The site on 30S ribosomal protein S17 from Katanobacteria posed a problem of mixed chemistry. Its strands and loops combined aliphatic side chains, which favor burial, with lysines, arginines, glutamates and backbone polar groups, which need partners when water is displaced. The binder was an antibody Fv, numbered sequentially along each chain. All structures and binding outcomes described here were computed predictions, and none was measured experimentally.

Target sequence: MTTSKLVAKVISTKMTKTVVVAVETPKRHPLYGKFSRNTKKLKAHTDIQLVAGDMVEITSSKPFGKTVYFRVVRKVN

Starting Fv: VH: QVQLVQSGAEVKKPGSSVKVSCKASGGSFRNNDIGWVRQAPGQGLEWMGVIILLVDIIDYPQRFQGRVTITADESTATAYMELRSLRSDDTAVYYCARTDPELESASPFAYWGQGTLVTVSS VL: DIQMTQSPSSLSASVGDRVTITCRASDMNSYFLNWYQHKPGEAPKLLIYSASKLHTGVPSRFSGSGSGTDFTLTINNLQPEDFATYYCQQYFMTLASFGGGTKVEIK

Backbone model:
């Protein structure tokens, strides 16, 4: 059985049964040379009640094609 | 069965580049994180960066920004790590490693390539 | 980058001993804390993930524990094949770091 797993941070819970989650990546600031973070945002279906700031494990059911569907498996915090 | 097979050992001169390949078999290539780790003689394991194809993310630690490029070719299920501007202290064994979605965690690298020795000498 | 401090840097022990290796890491969830064994000439091997979960095929004499900032790897009944260097490691999102390693020498 082939699945995918990622860890992401919940940034929005405003939709019914859907959260917006983020994968944060460090990025060097062009002027100061210090780390900053970029955020890759993803939508994920959830049957779990979540709040912004929660860390979650998400999976994918459609790894190829135009839209990848993510689903929250569990909170990790 | 998941297997990662890396390209063979290389001897390089300072100032040149090396590109190490990591061919994956078993499972879906796009569904797993591919990380790169090296070990210089007498040293510990050192993180070099990751490619996450599922969400199109490639990232490197600050010390390697500008010198490392990680890419992948989905048609051949092969990831690549290129290290440029080689120095003698880049002599190391380079590993690719992969996460396992069947574990109860997204965090560990469960599968490792056999390693590629890169020797940088003048 | 994540700071991880591993101790001791090396130890010597006899077959049958119980050894304990510690890893101090950033205050974060044990979910992200992993332990690897690395023998000369071989690739690293995953032993423990999520601080305490034993990976498939790893002997039960290996165990992990800890939370918050302090984590341990314990080897009970040390065997000759356990001669290796052991690393703690964290990986979350795209950020990873390894501890400095603990070389276990068997007498």
């Amino acid at each position: 059985m082939t699945t995918s797993k990622l860890v992401a941070k919940v940034i929005s819970t405003k939709m019914t049964k859907t959260v917006v989650v983020a994968v944060e990546t460090p990025k060097r600031h062009p002027l100061y040379g210090k780390f900053s973070r970029n955020t890759k945002k993803l939508k994920a279906h959830t049957d779990i009640q979540l709040v912004a700031g929660d860390m979650v494990e998400i999976t994918s059911s459609k790894p190829f094609g135009k839209t990848v569907y993510f689903r929250v498996v569990r909170k990790v915090n | 069965q998941v297997q990662l097979v890396q390209s063979g050992a290389e001897v390089k001169k300072p100032g040149s580049s090396v590109k190490v390949s990591c061919k994956a078999s078993g499972g879906s290539f796009r569904n797993n994180d591919i990380g790169w780790v090296r070990q210089a003689p007498g040293q510990g394991l050192e993180w070099m960066g990751v490619i996450i194809l599922l969400v199109d993310i490639i990232d490197y630690p600050q010390r390697f920004q500008g010198r490392v490029t990680i890419t992948a070719d989905e048609s051949t299920a092969t990831a690549y790590m290129e290290l440029r501007s080689l120095r003698s202290d880049d002599t190391a064994v380079y590993y690719c490693a992969r996460t396992d979605p069947e574990l109860e965690s997204a965090s560990p690298f469960a599968y490792w390539g056999q390693g590629t020795l890169v020797t940088v000498s003048s | 980058d994540i700071q991880m401090t591993q101790s001791p840097s090396s130890l010597s022990a006899s077959v049958g001993d119980r050894v304990t290796i510690t890893c101090r890491a950033s205050d974060m969830n044990s979910y992200f804390l992993n332990w690897y064994q690395h023998k000369p000439g071989e690739a690293p091997k995953l032993l423990i993930y999520s601080a305490s979960k034993l990976h498939t095929g790893v002997p039960s004499r290996f165990s992990g524990s800890g939370s918050g900032t302090d984590f341990t790897l314990t080897i009970n009944n040390l065997q000759p094949e356990d001669f290796a260097t052991y690393y703690c490691q964290q990986y979350f999102m795209t950020l990873a770091s390894f501890g400095g390693g603990t070389k276990v020498e068997i007498k």

Binder residues carry the prefix VH or VL, and all others belong to the target. In the starting model, CDR-H2 lay against Leu6, Val23, Leu42 and Phe70, CDR-H3 followed the N-terminal segment, and VL covered Val7, Met55 and Val76. Each round was compared with the parent sequence, meaning the best design up to that point.

## Round 1

Upon the VH Asp33His substitution, the complex was predicted to form more readily. The CDR-H1 aspartate had only grazed Leu6, whereas histidine packed against it and hydrogen-bonded to the Lys5 backbone. The ring probably suited this spot because it offered both a flat packing surface and a polar nitrogen, without placing a carboxylate beside a leucine. Elsewhere, the VH Ala106 backbone gained a hydrogen bond to Glu57. The variant became the parent sequence.

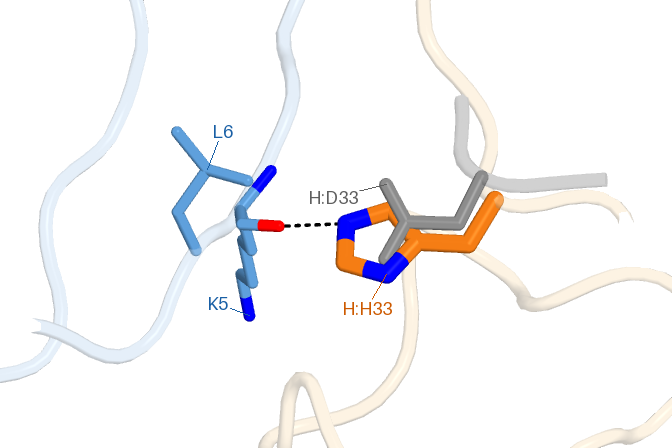
VH Asp33His beside Lys5 and Leu6, with the old side chain in gray, the new one in orange and target residues in blue. Only one of the repeated predictions is pictured each time, with dashes for its possible hydrogen bonds; the text goes by what most predictions agree on, which may be fewer bonds.

## Round 2

The variant carrying VH Asp59Ser and VL Phe92Met was predicted to bind more tightly than the parent sequence. In CDR-H2, serine kept the aspartate's contact with Thr25 while removing a charge. In CDR-L3, the flexible methionine reached Met55, where phenylalanine had made no lasting contact. Framework residue VH Gln65 and VL Thr94 also gained hydrogen bonds to the backbones of Pro26 and Glu24, respectively. Both substitutions were carried forward, although their contributions could not be separated.

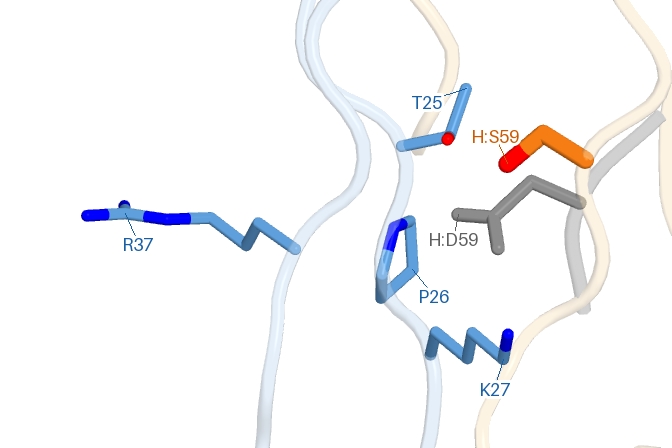
VH Asp59Ser with Thr25, Pro26, Lys27 and Arg37.

## Round 3

When edited by VH Ala106Gly and VL Leu95Val, the Fv was expected to bind more strongly. The CDR-H3 alanine had packed against Lys5 and Leu6, whereas glycine engaged the target through a backbone hydrogen bond to Glu57. Valine preserved the leucine's contact with Pro26. VH Asn31 and VH Asn32 formed hydrogen bonds with Ser4 and VH Leu54 reached Thr3, although VL Met92 left Met55. The smaller side chains may have let the loops settle around the target's N-terminal segment. Both were retained in the parent sequence.

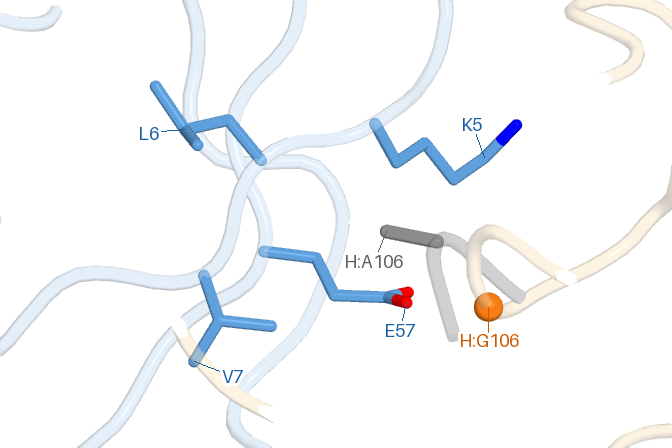
VH Ala106Gly with Lys5, Leu6, Val7 and Glu57.

## Round 4

With VH Ile57Leu and VL Asn29Phe, the modelled complex formed less readily. Leucine in CDR-H2 packed against Val23 and Lys40, just as isoleucine had. In CDR-L1, the asparagine's hydrogen bond to the Val76 backbone was lost, and phenylalanine found no stable partner. VL Tyr31 also left Arg74, and VL Met93 left Ala8, suggesting that the VL loops had shifted. Neither substitution was kept.

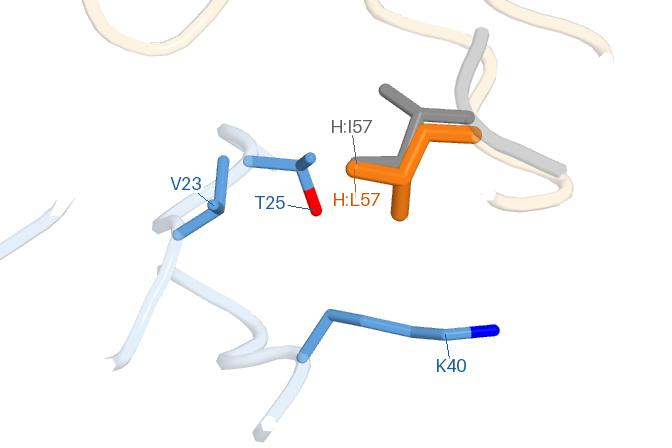
VH Ile57Leu with Val23, Thr25 and Lys40.

## Round 5

The VH Pro101Leu variant was predicted to bind far less tightly than the parent sequence. The CDR-H3 proline had rested on Thr3, while leucine instead packed on Lys5 and bonded to it through the backbone. The hydrogen bonds from VH Asn31 and VH Asn32 to Ser4 disappeared, as did the contact of VH Leu54 with Thr3. The compact, rigid proline probably helped keep the N-terminal segment aligned with CDR-H1, and it was retained.

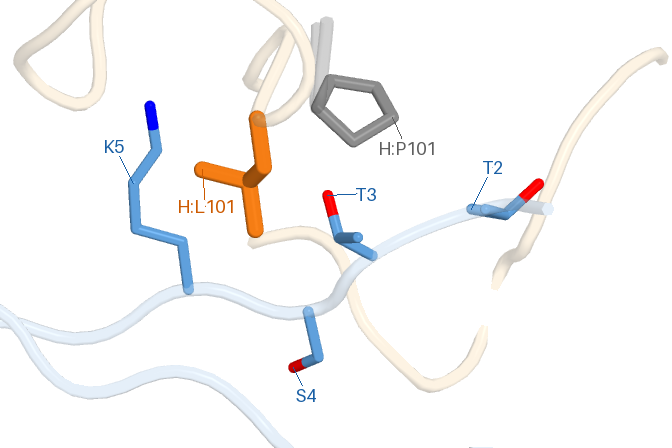
VH Pro101Leu with Thr2, Thr3, Ser4 and Lys5.

## Round 6

Edited by VH His33Asn and VH Glu104Pro, the Fv was expected to bind much less strongly. Asparagine merely brushed Ser4, forfeiting the histidine's bond to Lys5 and its packing on Leu6. In CDR-H3, the backbone hydrogen bond from VH Glu104 to Arg74 was lost, plausibly because proline lacks an amide hydrogen and restricts the loop. VH Gln65 also withdrew from Pro26 and Arg28. Either substitution could have contributed, and both were discarded.

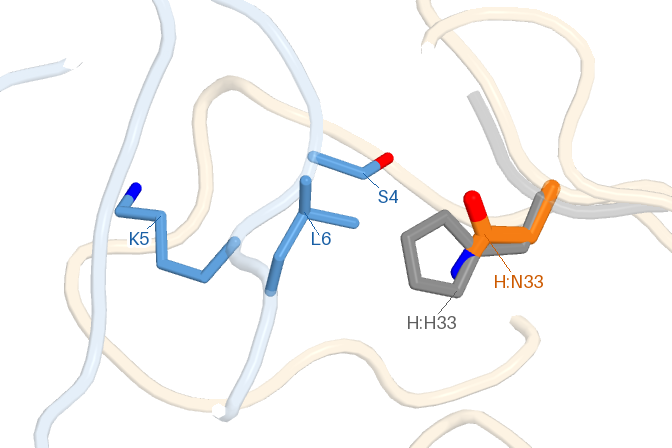
VH His33Asn with Ser4, Lys5 and Leu6.

## Round 7

Upon VH Glu104Ala, the complex was predicted to form about as readily as before. Alanine preserved the backbone hydrogen bond to Arg74, so the carboxylate appeared dispensable despite the nearby basic residue. This position seemed to contribute through its main chain. The parent sequence was unchanged.

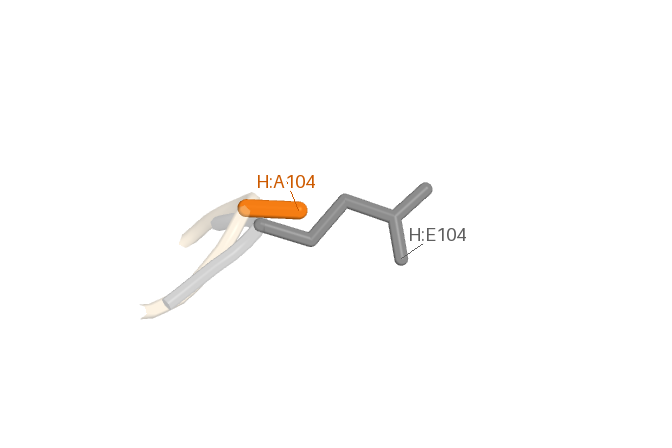
VH Glu104Ala, with no target residue close enough to be drawn.

## Round 8

The variant combining VH Ile57Leu with VL Asn29Ser had a computed binding strength similar to that of the parent sequence. Leucine again contacted Val23 and Lys40, and also touched Thr25. Serine lost the hydrogen bond to Val76 at little apparent cost. Because this variant differed from that of round 4 only at VL position 29, the earlier setback probably reflected the bulky phenylalanine more than the missing bond. Neither substitution was adopted.

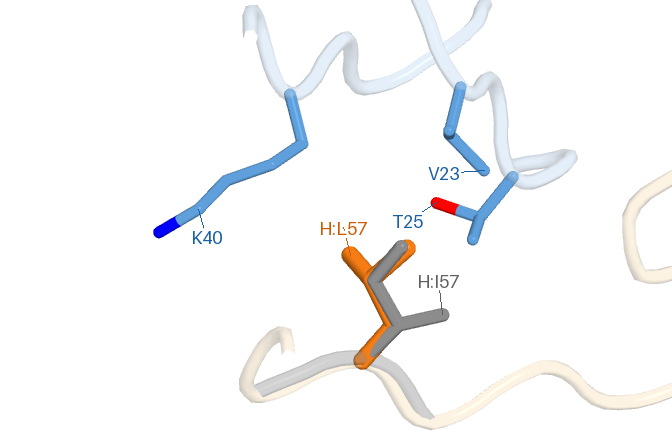
VH Ile57Leu with Val23, Thr25 and Lys40.

## Round 9

With VH Thr99Pro and VL Met93Asp, the Fv was expected to bind far less strongly. Proline in CDR-H3 could not replace the threonine's hydrogen bond to Ser4. The CDR-L3 methionine had spread across Val7, Ala8, Val23, Glu24 and Met55, whereas aspartate only touched Leu6 and bonded to the Val7 backbone. A short, charged side chain was probably ill suited to this largely nonpolar patch. VH His33 also lost its bond to Lys5. The effects of the substitutions could not be separated, and neither was kept.

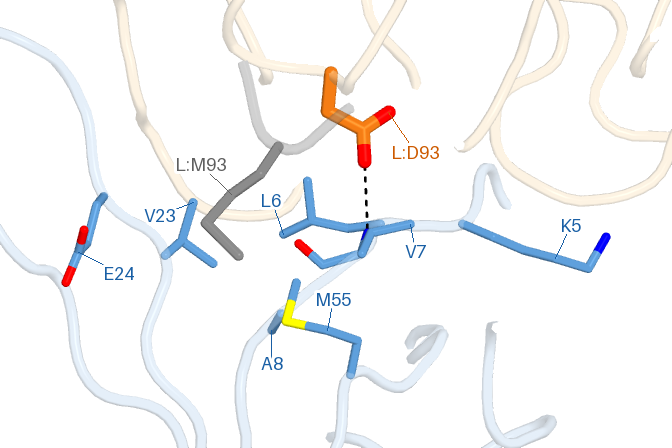
VL Met93Asp with Leu6, Val7, Ala8, Val23, Glu24 and Met55.

## Round 10

Upon VH Gly106Asp, the complex was predicted to form far less readily. No reliable binding pose emerged, so the new contacts could not be described. Since the glycine backbone had bonded to Glu57, aspartate may have brought both crowding and like-charge repulsion into a close approach. Glycine was retained.

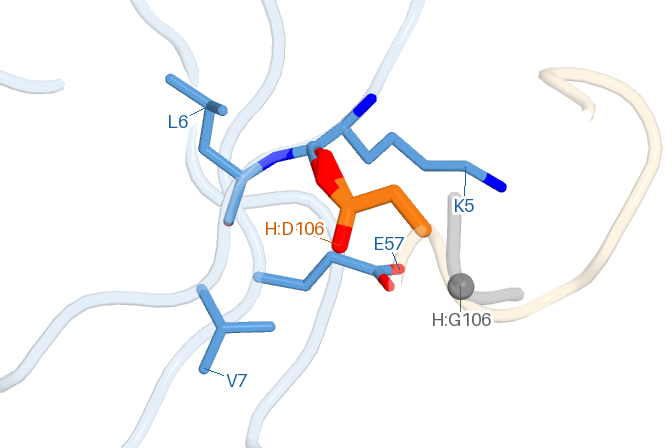
VH Gly106Asp with Lys5, Leu6, Val7 and Glu57.

## Round 11

The variant with VH Asn32His and VH His33Asn was modelled as binding less tightly than the parent sequence. Exchanging these neighbors removed the asparagine's hydrogen bond to Ser4 along with the histidine's hold on Lys5 and Leu6, leaving only glancing contacts at both positions. CDR-H1 therefore seemed to depend on the exact placement of these groups. The exchange was not carried forward.

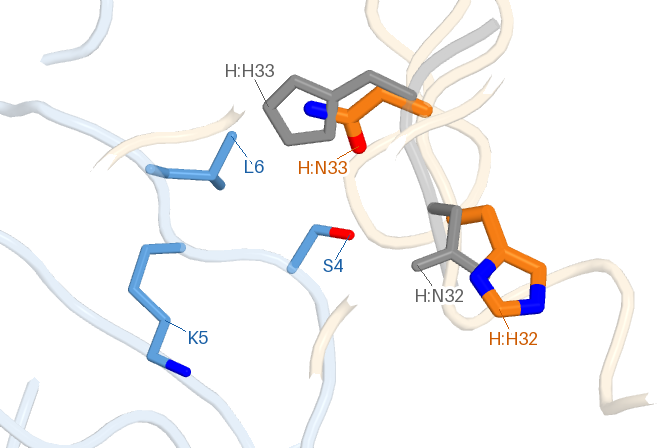
VH Asn32His and VH His33Asn with Ser4, Lys5 and Leu6.

## Round 12

When edited by VH Asn31Phe and VL Phe32Met, the Fv was expected to bind about as strongly. The new phenylalanine kept the contact with Thr3 and the backbone-to-backbone bond with Ser4, and extended to Pro63 and Phe64. Methionine in CDR-L1 stayed on Val76 but traded Val7 for Glu57. The contacts did not explain why the added packing brought no net gain, and the parent sequence stood.

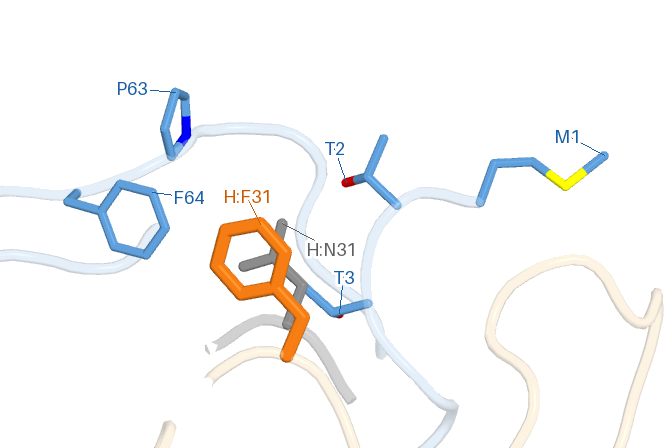
VH Asn31Phe with Thr2, Thr3, Pro63 and Phe64.

## Round 13

With VH Asn31Asp and VH Leu54Ile, the modelled complex formed about as readily. Aspartate also preserved the Thr3 contact and the backbone bond with Ser4, consistent with a main-chain role for VH position 31. Isoleucine stayed on Thr3 but lost Phe70, and the bond from VH Glu104 to Arg74 lapsed without an evident overall penalty. Neither substitution was adopted.

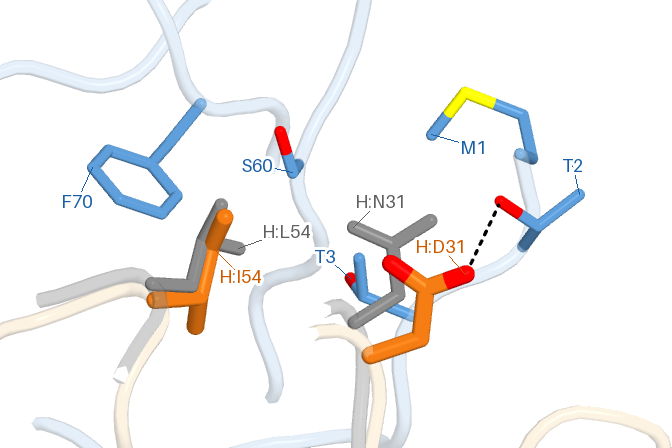
VH Asn31Asp and VH Leu54Ile with Thr2, Thr3, Ser60 and Phe70.

## Round 14

The variant carrying VH Ile52His and VH Gly106Ser was predicted to bind much less tightly than the parent sequence. In CDR-H2, histidine hydrogen-bonded to Ser4, where isoleucine had only skimmed Leu6. Serine kept the backbone bond to Glu57, added a side-chain bond and packed on Lys5. However, VH Asn32 lost Ser4, VH His33 lost the Lys5 backbone, and the backbone pairing of VH Asn31 with Ser4 was altered. Either larger side chain may have displaced the N-terminal segment from CDR-H1. Both were discarded.

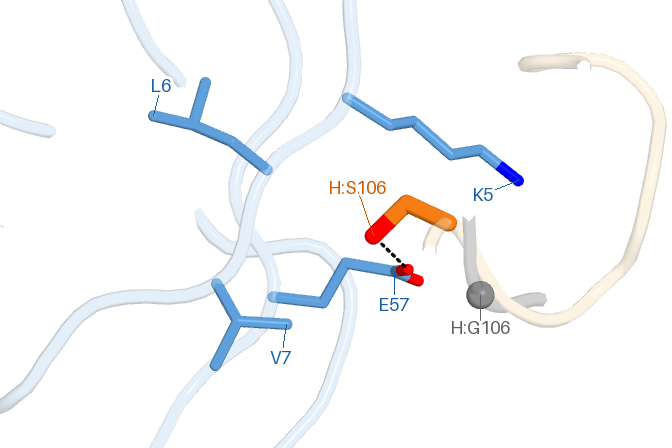
VH Gly106Ser with Lys5, Leu6, Val7 and Glu57.

## Round 15

Edited by VL Phe32Tyr, the Fv was expected to bind about as strongly. Tyrosine retained the packing on Val7 and Val76 and added a hydrogen bond to Glu57, while VL Tyr31 moved from Arg74 to Asn77. The new bond may only have repaid the cost of removing water from its polar groups. The parent sequence was kept.

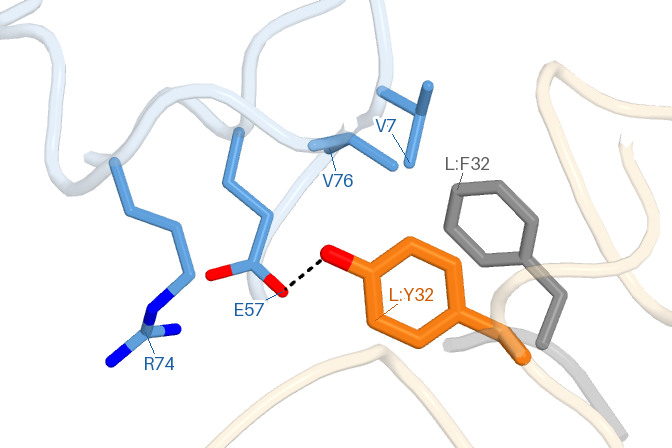
VL Phe32Tyr with Val7, Glu57, Arg74 and Val76.

## Final design and site preferences

The best design was that of round 3, carrying VH Asp33His, VH Asp59Ser, VH Ala106Gly, VL Phe92Met and VL Leu95Val. It was predicted to bind far better than the starting Fv, with moderate confidence in the modelled interface.

Final Fv: VH: QVQLVQSGAEVKKPGSSVKVSCKASGGSFRNNHIGWVRQAPGQGLEWMGVIILLVDIISYPQRFQGRVTITADESTATAYMELRSLRSDDTAVYYCARTDPELESGSPFAYWGQGTLVTVSS VL: DIQMTQSPSSLSASVGDRVTITCRASDMNSYFLNWYQHKPGEAPKLLIYSASKLHTGVPSRFSGSGSGTDFTLTINNLQPEDFATYYCQQYMMTVASFGGGTKVEIK

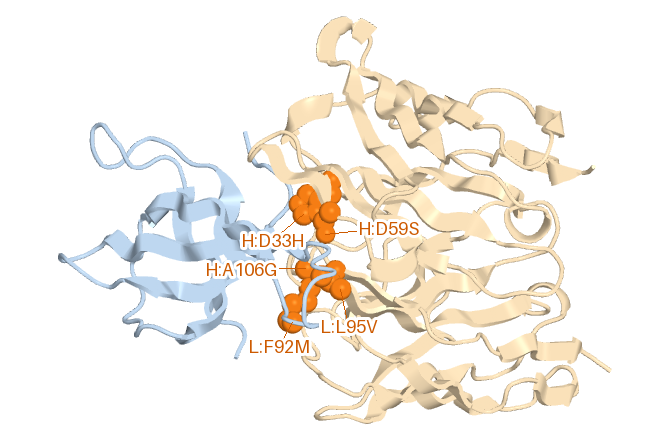
The whole final complex, with the target in pale blue, the binder in pale orange and side chains that differ from the start as orange spheres.

The predictions favored a binder that held Thr3 through Leu6 in a precise arrangement: histidine at VH 33 against Lys5 and Leu6, hydrogen-bonding side chains at VH 32 and VH 99 facing Ser4, compact proline at VH 101, and glycine at VH 106 beside Glu57. Around these, the favored design placed aliphatic residues at VH 54, 55 and 57, methionine at VL 93 over the Val7, Val23 and Met55 patch, and a largely nonpolar side chain at VL 32 against Val76. VH 31 and VH 104 appeared to act mainly through backbone and accepted different side chains.

The predictions disfavored aspartate at VH 106, leucine at VH 101 and a bulky aromatic at VL 29. Evidence from paired substitutions also argued, less directly, against aspartate at VL 93, asparagine at VH 33 and new prolines in CDR-H3. Added contacts did not reliably improve predicted binding, and variants that weakened the hold of CDR-H1 on Ser4 and Lys5 consistently fared worse.